# Side-chain swaps in a nanobody directed at a Stenotrophomonas DinB family protein

The starting design was a 120-residue nanobody (VHH) that sat across helices and an adjoining loop of its target, a DinB family protein from Stenotrophomonas. All structures and binding effects were computed rather than measured, and may be mistaken.

Target sequence: MNDLVELMRHKRWIDGSYLELATSATLEGKPELQRELLYWLNHIHIVDQIFYCHLIGKAHGFSSTVSDEVPEANDLRECMLDLDESLIALSEQLNSHAAAASISFRFTDGADGRMTRSQMLLHLSTHGLYHLAVSGAHLTKKGIAIPPMLLTTML

Starting binder: EVQLVESGGGLVQPGGSLRLSCTTSTSISRIFILGWYRQAPGKQRELVASILSEGNLNYADSMKGRFTISRDNARNTVFLEMNNLTTEDTAVYYCNAFRLGTRTKAQDYWGQGTQVTVSS

Modelled complex:
């Protein structure tokens, strides 16, 4: 329970750091790099919404986890951070029995899935970290200073 | 707190159409899921249609092709257009808003409901 809360807080922190970079003057001056970062932030946000809906028992309506329509950076920032706060709140409310309970669902490609609530939250943490780490490495290679991402830096 | 006020219900003959409206007390751009549910006498409340803040739409299978959910952000209004109505569509229709929790309270808000009666 506490570990899941820490992971969701870490997720909010790295999402917020990269959204800050995406809205910065540095990347507004580099529209191709800004678009690439927003594309992957949006992908993370789509997956976040899909799994949040599964966690709360509601339909989500996505047919894909990717979109060629890159959202406006400030709109994405507002929506993504609001959902990150809700993921933290959800993780704070989960007791160990509810966290271990399995949910059956369908992936956007139609495949059947079954995961515990704790596995869904773990997935959102590792999924987001994976994509931002890849984006960060690309940006570093292009000479862009990137925010810290390590849990030890947040703590 | 989100207040929801439905309107547009009434009596209609089979094959007819109705448009339901729901006005919210808060900006609908800040509501994660807006939806319409219905409850016929003696039955459980069921989803009719919903729309995510991102614009994604869901329809219950039995409503496909006949009902359309839409929204007008400027007027804080969500709509349900119902076509080719049958007596099986007779129910109280409820507007629903699901707001994200910021510390402890993601929750559903419900309107009072509007009666739709389809009879020949």
């Amino acid at each position: 329970m506490n570990d899941l809360v820490e992971l969701m807080r870490h997720k909010r922190w790295i999402d917020g750091s990269y959204l800050e970079l995406a809205t910065s003057a540095t990347l507004e001056g580099k529209p191709e790099l800004q678009r690439e970062l927003l594309y992957w932030l949006n992908h993370i946000h789509i997956v976040d919404q899909i799994f949040y809906c599964h966690l709360i028992g509601k339909a989500h309506g996505f047919s894909s986890t990717v979109s060629d329509e890159v959202p406006e950076a400030n709109d994405l920032r507002e929506c993504m951070l609001d959902l990150d706060e809700s993921l933290i709140a959800l993780s704070e409310q989960l007791n160990s029995h509810a966290a271990a309970a399995s949910i059956s669902f369908r992936f956007t490609d139609g495949a059947d899935g079954r995961m515990t609530r704790s596995q869904m939250l773990l997935h959102l943490s590792t999924h987001g970290l994976y994509h931002l780490a890849v984006s960060g490495a690309h940006l570093t290679k292009k000479g862009i200073a990137i925010p810290p991402m390590l849990l030890t830096t947040m703590l | 707190e989100v207040q929801l006020v439905e309107s547009g219900g009434g009596l209609v003959q089979p094959g007819g159409s109705l448009r339901l409206s729901c006005t919210t007390s808060t900006s609908i751009s800040r509501i994660f899921i807006l939806g319409w549910y219905r409850q016929a006498p003696g039955k459980q409340r069921e989803l009719v249609a919903s729309i995510l803040s991102e614009g994604n739409l869901n329809y219950a299978d039995s409503m496909k092709g006949r009902f359309t959910i839409s929204r007008d952000n400027a007027r804080n209004t969500v709509f349900l257009e119902m076509n080719n109505l049958t007596t099986e569509d007779t129910a109280v229709y409820y507007c629903n808003a699901f707001r994200l929790g910021t510390r402890t309270k993601a929750q559903d808000y419900w309107g009072q409901g509007t009666q739709v009666t389809v009879s020949s």

Numbering runs sequentially along each chain and follows no antibody scheme. In the binder's CDR1, Phe32 rested on target Gln49, Tyr52 and Cys53, and Ile33 on Lys58. In CDR2, Glu54 hydrogen-bonded to target His45 and Gln49, while binder Leu52, Asn56 and Asn58 lined the target loop from Ala59 to Phe62. In CDR3, Phe98 met target Ile56 and Lys58, and Leu100 met target Tyr52, Leu83 and Ser86. The backbone of binder Gly101 hydrogen-bonded to that serine, and Asp108 formed a salt bridge with target Lys58.

Each variant was made from, and compared with, the baseline, meaning the best design up to that point. All swaps were in the binder.

## Leu52→Ile

Leu52 lay against target His60. With isoleucine engineered in, the target was predicted to find the binder an essentially unchanged partner, and the baseline stood. Ile52 reached target Phe62 as well as His60, but binder Glu54 lost its hydrogen bonds. The gains and losses may have offset each other.

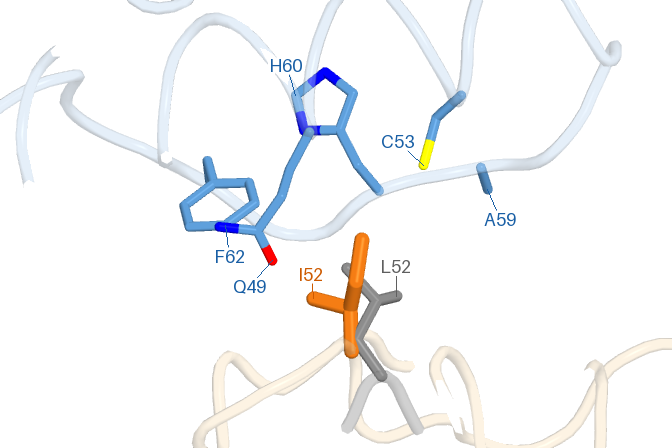
Leu52→Ile, with the old side chain gray, the new one orange, and target residues including His60 and Phe62 blue. In every panel, a dashed line is a polar contact in that particular model; the description keeps to bonds found in a majority of the models.

## Leu57→Tyr/Asp108→Ser

Leu57 only grazed target Gly61, whereas Asp108 paired with target Lys58. As for this combination, the binder ended up with far worse predicted binding, and it was dropped. No reliable pose emerged. Serine cannot form the salt bridge, a plausible cost, although the tyrosine may also have mattered.

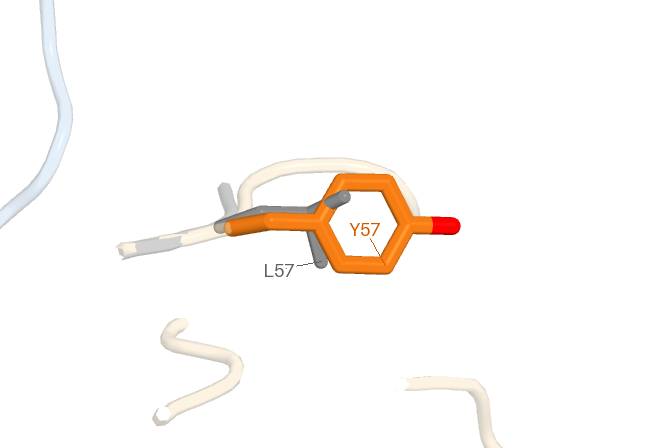
Leu57→Tyr overlaid on the baseline pose, with no target residue near enough to be drawn.

## Ile33→Met

Ile33 leaned on target Lys58. The computed reading on methionine was a probable gain in affinity, and this variant became the baseline. Met33 met the same lysine, while target His60 exchanged its contact with binder Leu52 for one with Asn58. A flexible, unbranched side chain may fit better along the lysine's hydrocarbon stem, but the contacts did not clearly explain the gain.

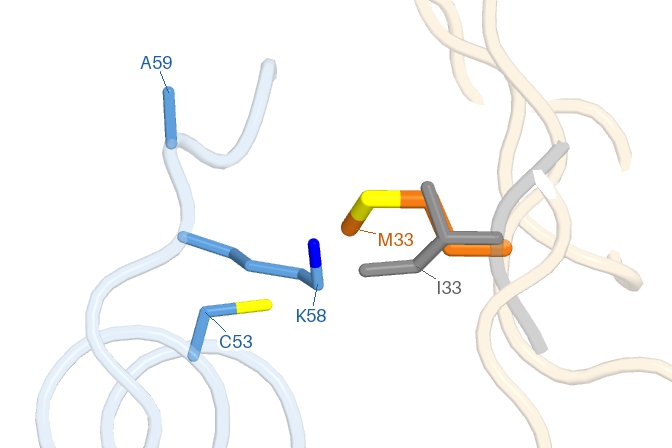
Ile33→Met beside target Cys53, Lys58 and Ala59.

## Ser53→Arg/Glu54→Thr

Ser53 had no consistent partner, and Glu54 hydrogen-bonded to target His45. On the matter of these swaps, predicted binding improved greatly, and both were carried forward. Arg53 formed salt bridges with target Glu78 and Asp82 and lay on Cys79. Thr54 hydrogen-bonded to target Gln49 and also touched Cys79, while binder Thr102 picked up target Glu85. Adding a positive charge and removing a negative one probably suited this acidic helix, though neither swap was tested alone.

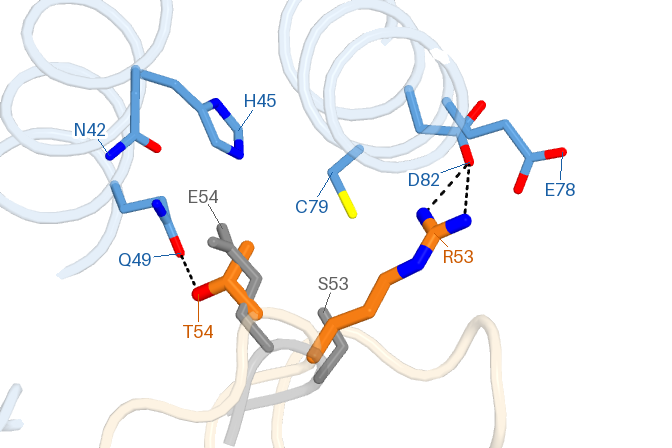
Ser53→Arg/Glu54→Thr with target His45, Gln49, Glu78, Cys79 and Asp82.

## Arg30→Lys

In the new baseline, CDR1 residue Arg30 formed a salt bridge with target Asp82. Lysine in its place was expected to leave affinity about the same, and was not adopted. Lys30 paired with target Glu78 instead, which suggested that either basic residue could find a partner on the acidic patch.

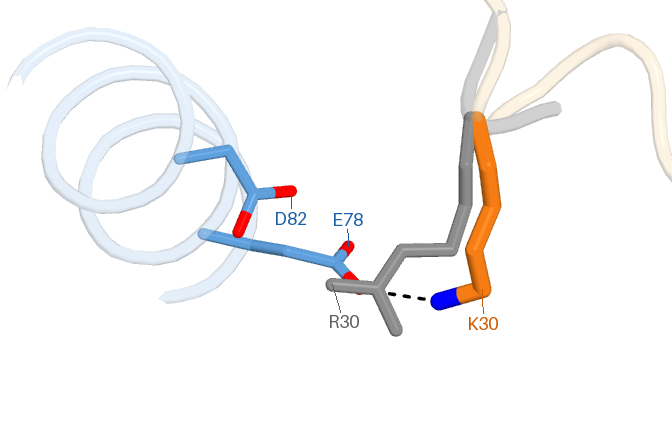
Arg30→Lys near target Glu78 and Asp82.

## Leu52→Tyr/Asn96→Arg

Leu52 now rested on target Phe62, and Asn96 in CDR3 brushed target Lys58. With both swaps built in, the binder was predicted to be a far looser partner, and the variant was discarded. Its placement was uncertain. Arginine may have repelled Lys58, or tyrosine may have crowded the target loop.

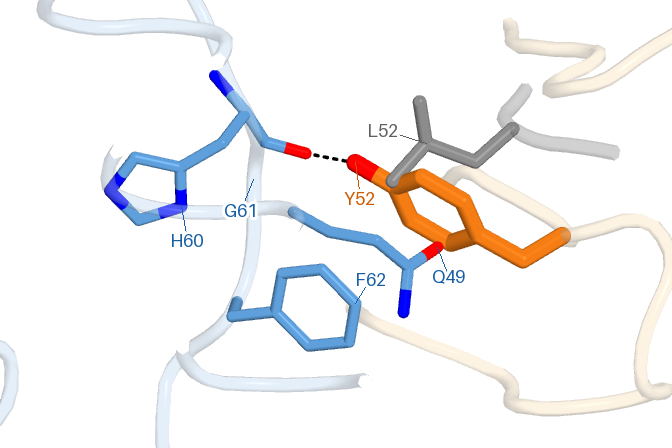
Leu52→Tyr with target Gln49, His60, Gly61 and Phe62.

## Asn58→Asp/Asn96→Arg/Gly101→Ala

Binder Asn58 touched target His60 and Gly61, Asn96 skimmed target Lys58, and the Gly101 backbone bonded to target Ser86. This variant ended up binding far worse in the prediction and was not kept. It had no dependable pose. Arg96 was again a suspect, but the new charge against the loop, or a methyl group restricting the glycine's backbone, could also have been responsible.

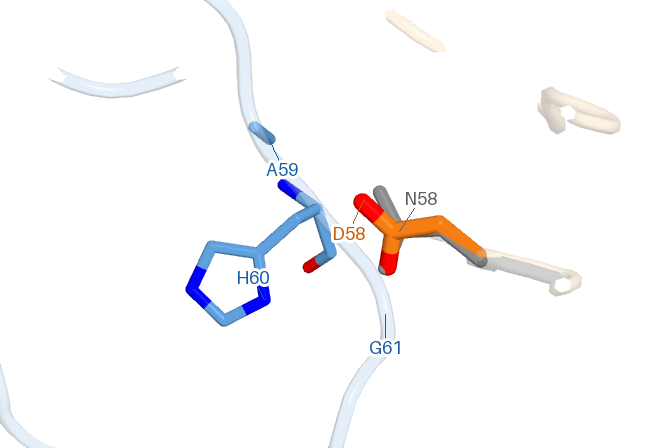
Asn58→Asp overlaid on the baseline pose, with target Ala59, His60 and Gly61.

## Leu57→Ala/Asp108→Glu

Leu57 made slight contact with target Gly61, and Asp108 held target Lys58. The modelled verdict was a probable loss in affinity, so the baseline was retained. Ala57 still grazed the glycine and Glu108 kept the salt bridge, but binder Arg53 lost target Glu78 and binder Thr54 lost target Gln49. The longer acid or the trimmed leucine may have shifted how CDR2 sat.

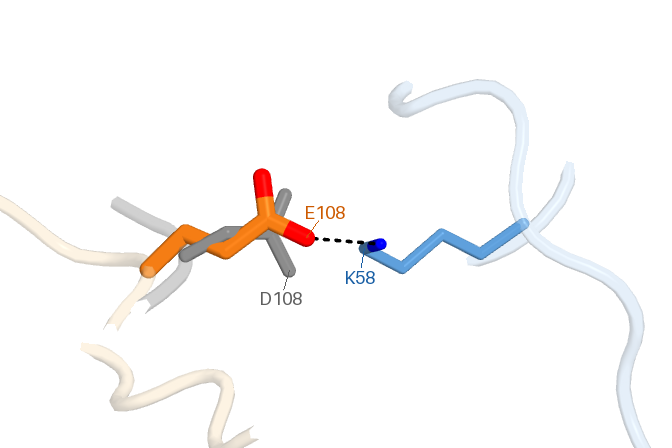
Asp108→Glu opposite target Lys58.

## Phe32→Asn/Ser50→Asn/Asn96→His

Phe32 covered target Tyr52 and Cys53, while Ser50 and Asn96 only just reached target Ala59 and Lys58, respectively. With these swaps, predicted binding suffered severely, and none was kept. The binder could not be placed with confidence. Losing the aromatic ring could have accounted for this, as could enlarging two residues close to the target.

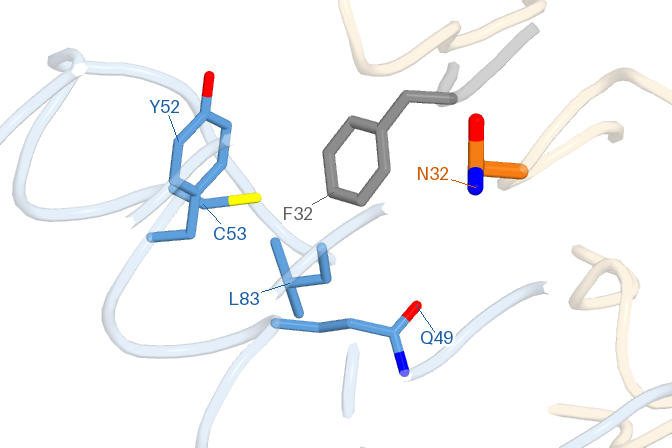
Phe32→Asn among target Gln49, Tyr52, Cys53 and Leu83.

## Arg30→Leu/Phe32→Tyr/Leu57→Thr

Arg30 paired with target Asp82, Phe32 sat on target Tyr52 and Cys53, and Leu57 skirted target Gly61. Together the swaps were expected to lower affinity sharply, and the baseline stood. No trustworthy pose resulted. Leucine removed a complementary charge and tyrosine may have forced a hydroxyl into a snug site, but the individual effects were not separable.

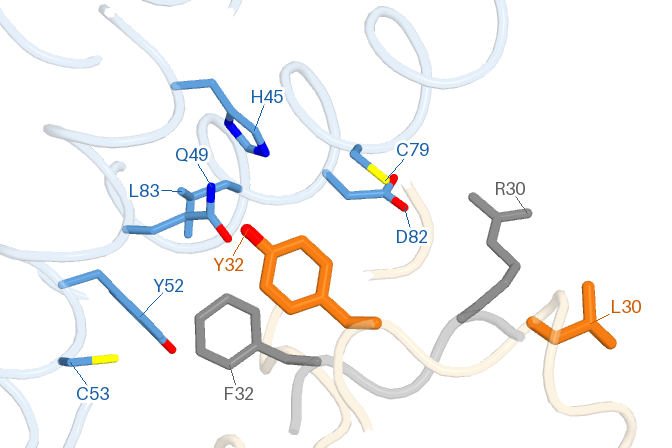
Arg30→Leu/Phe32→Tyr with target Gln49, Tyr52, Cys53, Asp82 and Leu83.

## Ser50→His

Ser50, in CDR2, scarcely contacted target Ala59. With histidine engineered in, the target was predicted to find the binder a much looser partner, and serine stayed. The complex had no well-defined arrangement. Because serine contributed so little contact, the likeliest explanation was a lack of room for a ring beside the target loop.

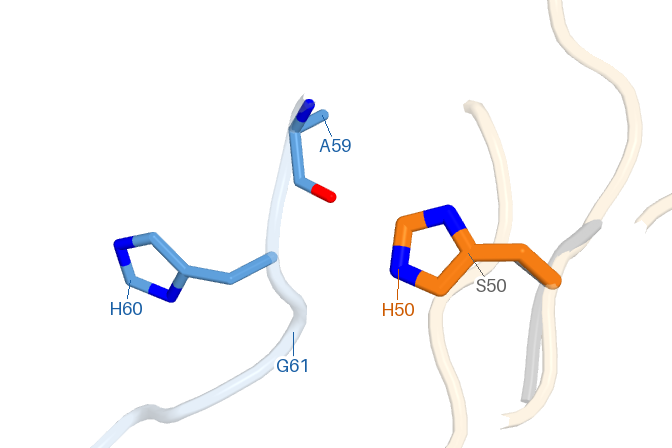
Ser50→His overlaid on the baseline pose, with target Ala59, His60 and Gly61.

## Leu100→Gln

Leu100 nestled among target Tyr52, Asp82, Leu83 and Ser86. As for glutamine here, the binder ended up far weaker in predicted binding, and leucine was retained. Gln100 hydrogen-bonded to Ser86 and the Asp82 backbone but left Leu83. Binder Gly101 gained a backbone bond to target Tyr52, while binder Phe98 lost that tyrosine and Thr102 lost target Glu85. The added hydrogen bonds apparently could not repay the loss of nonpolar packing.

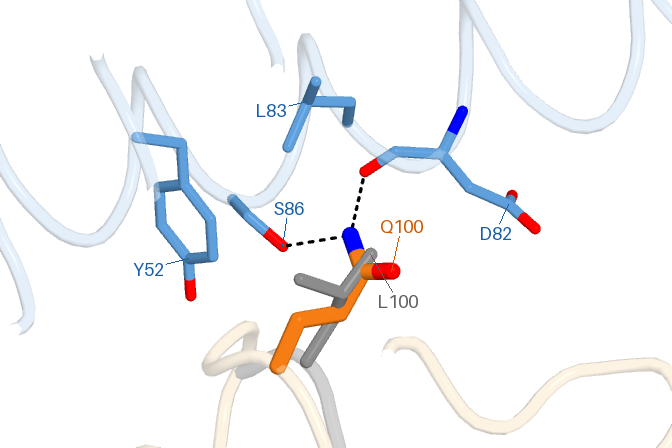
Leu100→Gln among target Tyr52, Asp82, Leu83 and Ser86.

## Arg30→Lys/Thr54→Met/Arg99→Ile

Arg30 paired with target Asp82, Thr54 engaged target Gln49 and Cys79, and Arg99 had no lasting target contact. The computed reading was a probable gain in affinity, and all three swaps entered the baseline. Lys30 switched to target Glu78, and Ile99 remained without a partner. Met54 gave up the Gln49 hydrogen bond and extended over target Pro71, Asp75, Leu76 and Cys79. This largely nonpolar patch plausibly suited methionine, and Arg30→Lys alone had been neutral, but no variant separated the effects of Met54 and Ile99.

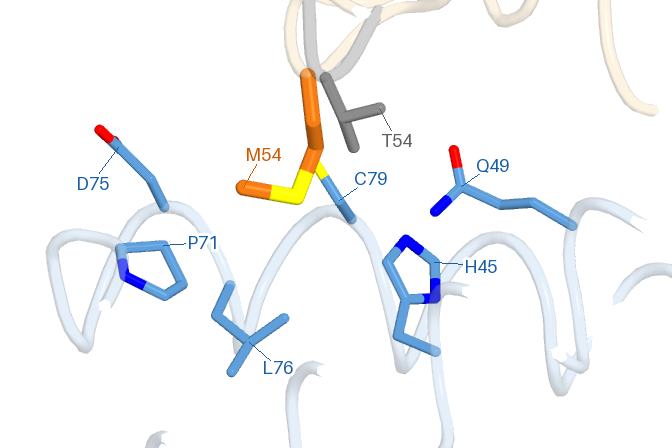
Thr54→Met with target Gln49, Pro71, Asp75, Leu76 and Cys79.

## Arg53→Lys/Met54→Arg/Phe98→Tyr

Arg53 bridged target Glu78 and Asp82, Met54 covered the patch around target Leu76, and Phe98 lay on target Tyr52, Ile56 and Lys58. On the matter of this set, modelled binding suffered heavily, and the baseline held. No credible pose was obtained. Lysine may span two acids less well than arginine, and the other swaps added polarity at largely nonpolar contacts, so any of them could have contributed.

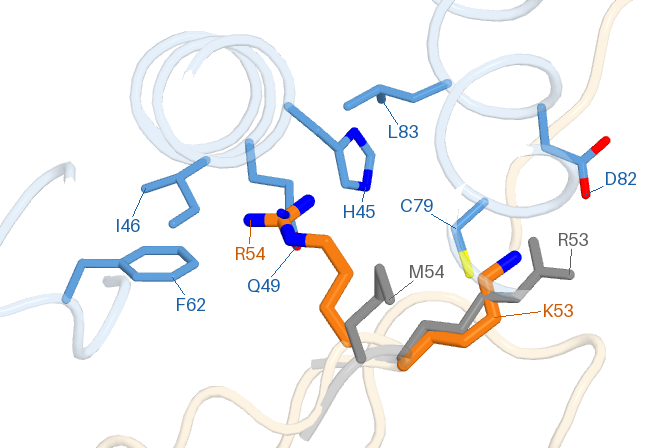
Arg53→Lys/Met54→Arg overlaid on the baseline pose, with target His45, Gln49, Cys79 and Asp82.

## Leu52→Asn/Asp108→Trp

Leu52 contacted target Phe62, and Asp108 balanced the charge of target Lys58. These swaps were expected to lower affinity greatly and were set aside. The pose was unresolved. The pair removed both a hydrophobic side chain and the lysine's acidic partner, either of which might have explained the decline.

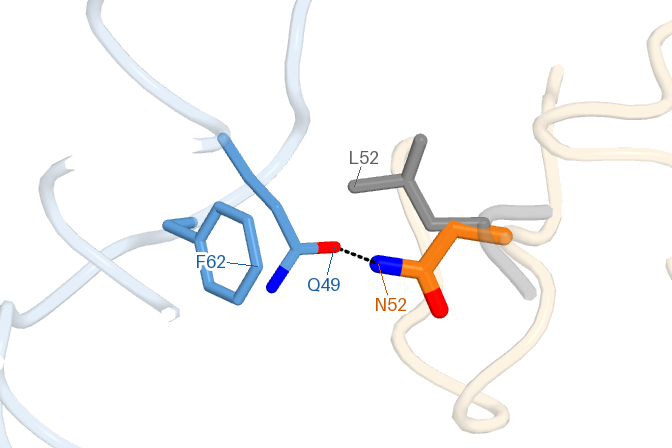
Leu52→Asn near target Gln49 and Phe62.

## Phe32→Asn

In this baseline, Phe32 touched target Leu83 as well as Tyr52 and Cys53. With asparagine as the sole swap, the binder was predicted to be a far looser partner, and phenylalanine remained. Although no reliable pose emerged, the result isolated a swap previously made only in combination. A small polar amide probably could not replace the ring on this hydrophobic surface.

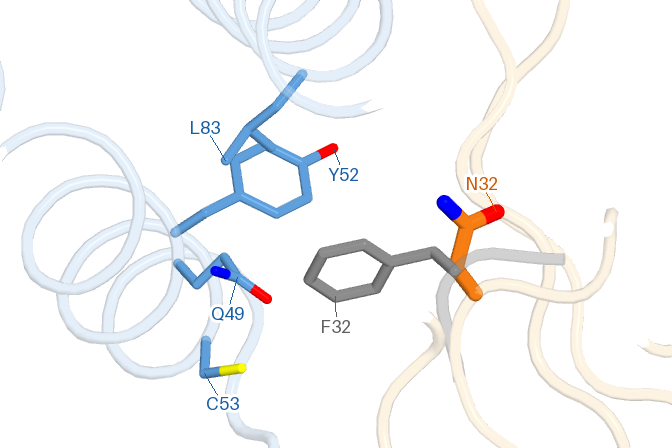
Phe32→Asn with target Gln49, Tyr52, Cys53 and Leu83.

## Met54→Tyr

Met54 spanned target Pro71, Asp75, Leu76 and Cys79. Given tyrosine instead, the binder ended up with far worse computed binding, and methionine was kept. Tyr54 retained Leu76 and Cys79 and reached target His45, but left Pro71 and Asp75. Binder Asn56 gained hydrogen bonds to the backbone of target His60 and Gly61, while binder Phe32 lost target Leu83. The rigid ring may have nudged the binder away from its better packing.

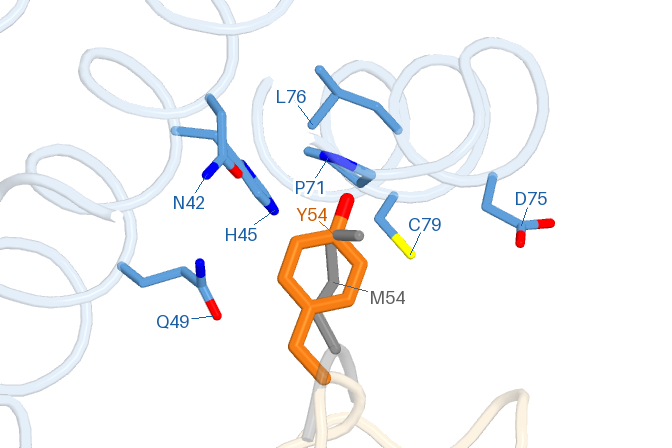
Met54→Tyr with target His45, Pro71, Asp75, Leu76 and Cys79.

## Ser50→Asp/Asp108→Arg

Ser50 had no persistent contact in this baseline, and Asp108 paired with target Lys58. The prediction read as a probable large loss in affinity, and neither swap was adopted. Asp50 found no partner, and Arg108 placed a positive charge near the lysine. Binder Phe32, Met54 and Phe98 lost target Leu83, Asp75 and Tyr52, respectively, although binder Asn56 gained bonds to the target loop's backbone. Charge repulsion was a likely factor, but a cost from the unpaired aspartate could not be excluded.

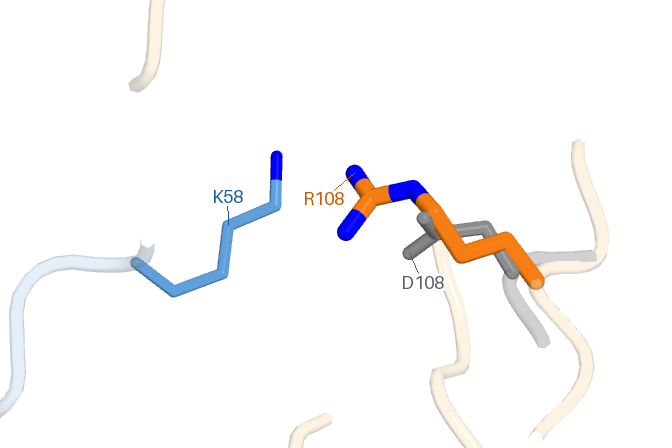
Asp108→Arg opposite target Lys58.

## Arg30→Lys/Ile33→Met/Ser53→Arg/Glu54→Met/Arg99→Ile

The best design overall carried these five swaps. It had a confidently modelled interface and was predicted to bind far better than the starting design.

Final binder: EVQLVESGGGLVQPGGSLRLSCTTSTSISKIFMLGWYRQAPGKQRELVASILRMGNLNYADSMKGRFTISRDNARNTVFLEMNNLTTEDTAVYYCNAFILGTRTKAQDYWGQGTQVTVSS

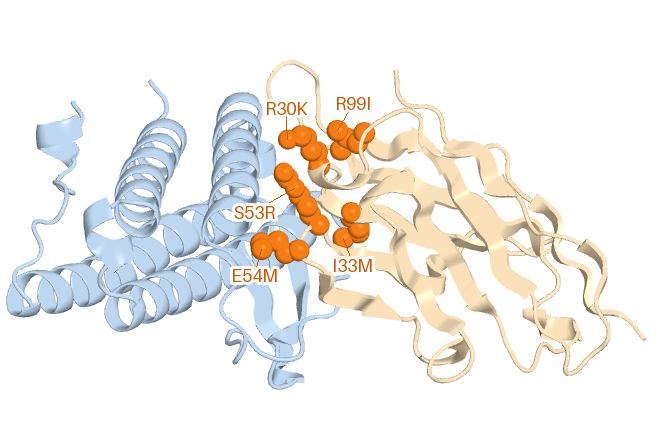
The final complex, with the target pale blue, the binder pale orange, and side chains that differ from the start as orange spheres.

The predictions favored a hydrophobic center, with binder Phe32, Phe98 and Leu100 gathered around target Tyr52, flanked by complementary charges. On one side, binder Arg53 and either lysine or arginine at position 30 faced target Glu78 and Asp82. On the other, binder Asp108 and Met33 engaged target Lys58. The preferred design also placed a flexible, nonpolar methionine at position 54, toward target Pro71 and Leu76, and kept an aliphatic residue at position 52 beside target Phe62.

The predictions disfavored polar amides at binder positions 32 and 100, histidine in place of the small Ser50, and tyrosine at position 54. Every variant that replaced binder Asn96 or Asp108 also fared worse, although those swaps always came with others. Extra hydrogen bonds did not rescue predicted affinity where nonpolar packing was lost.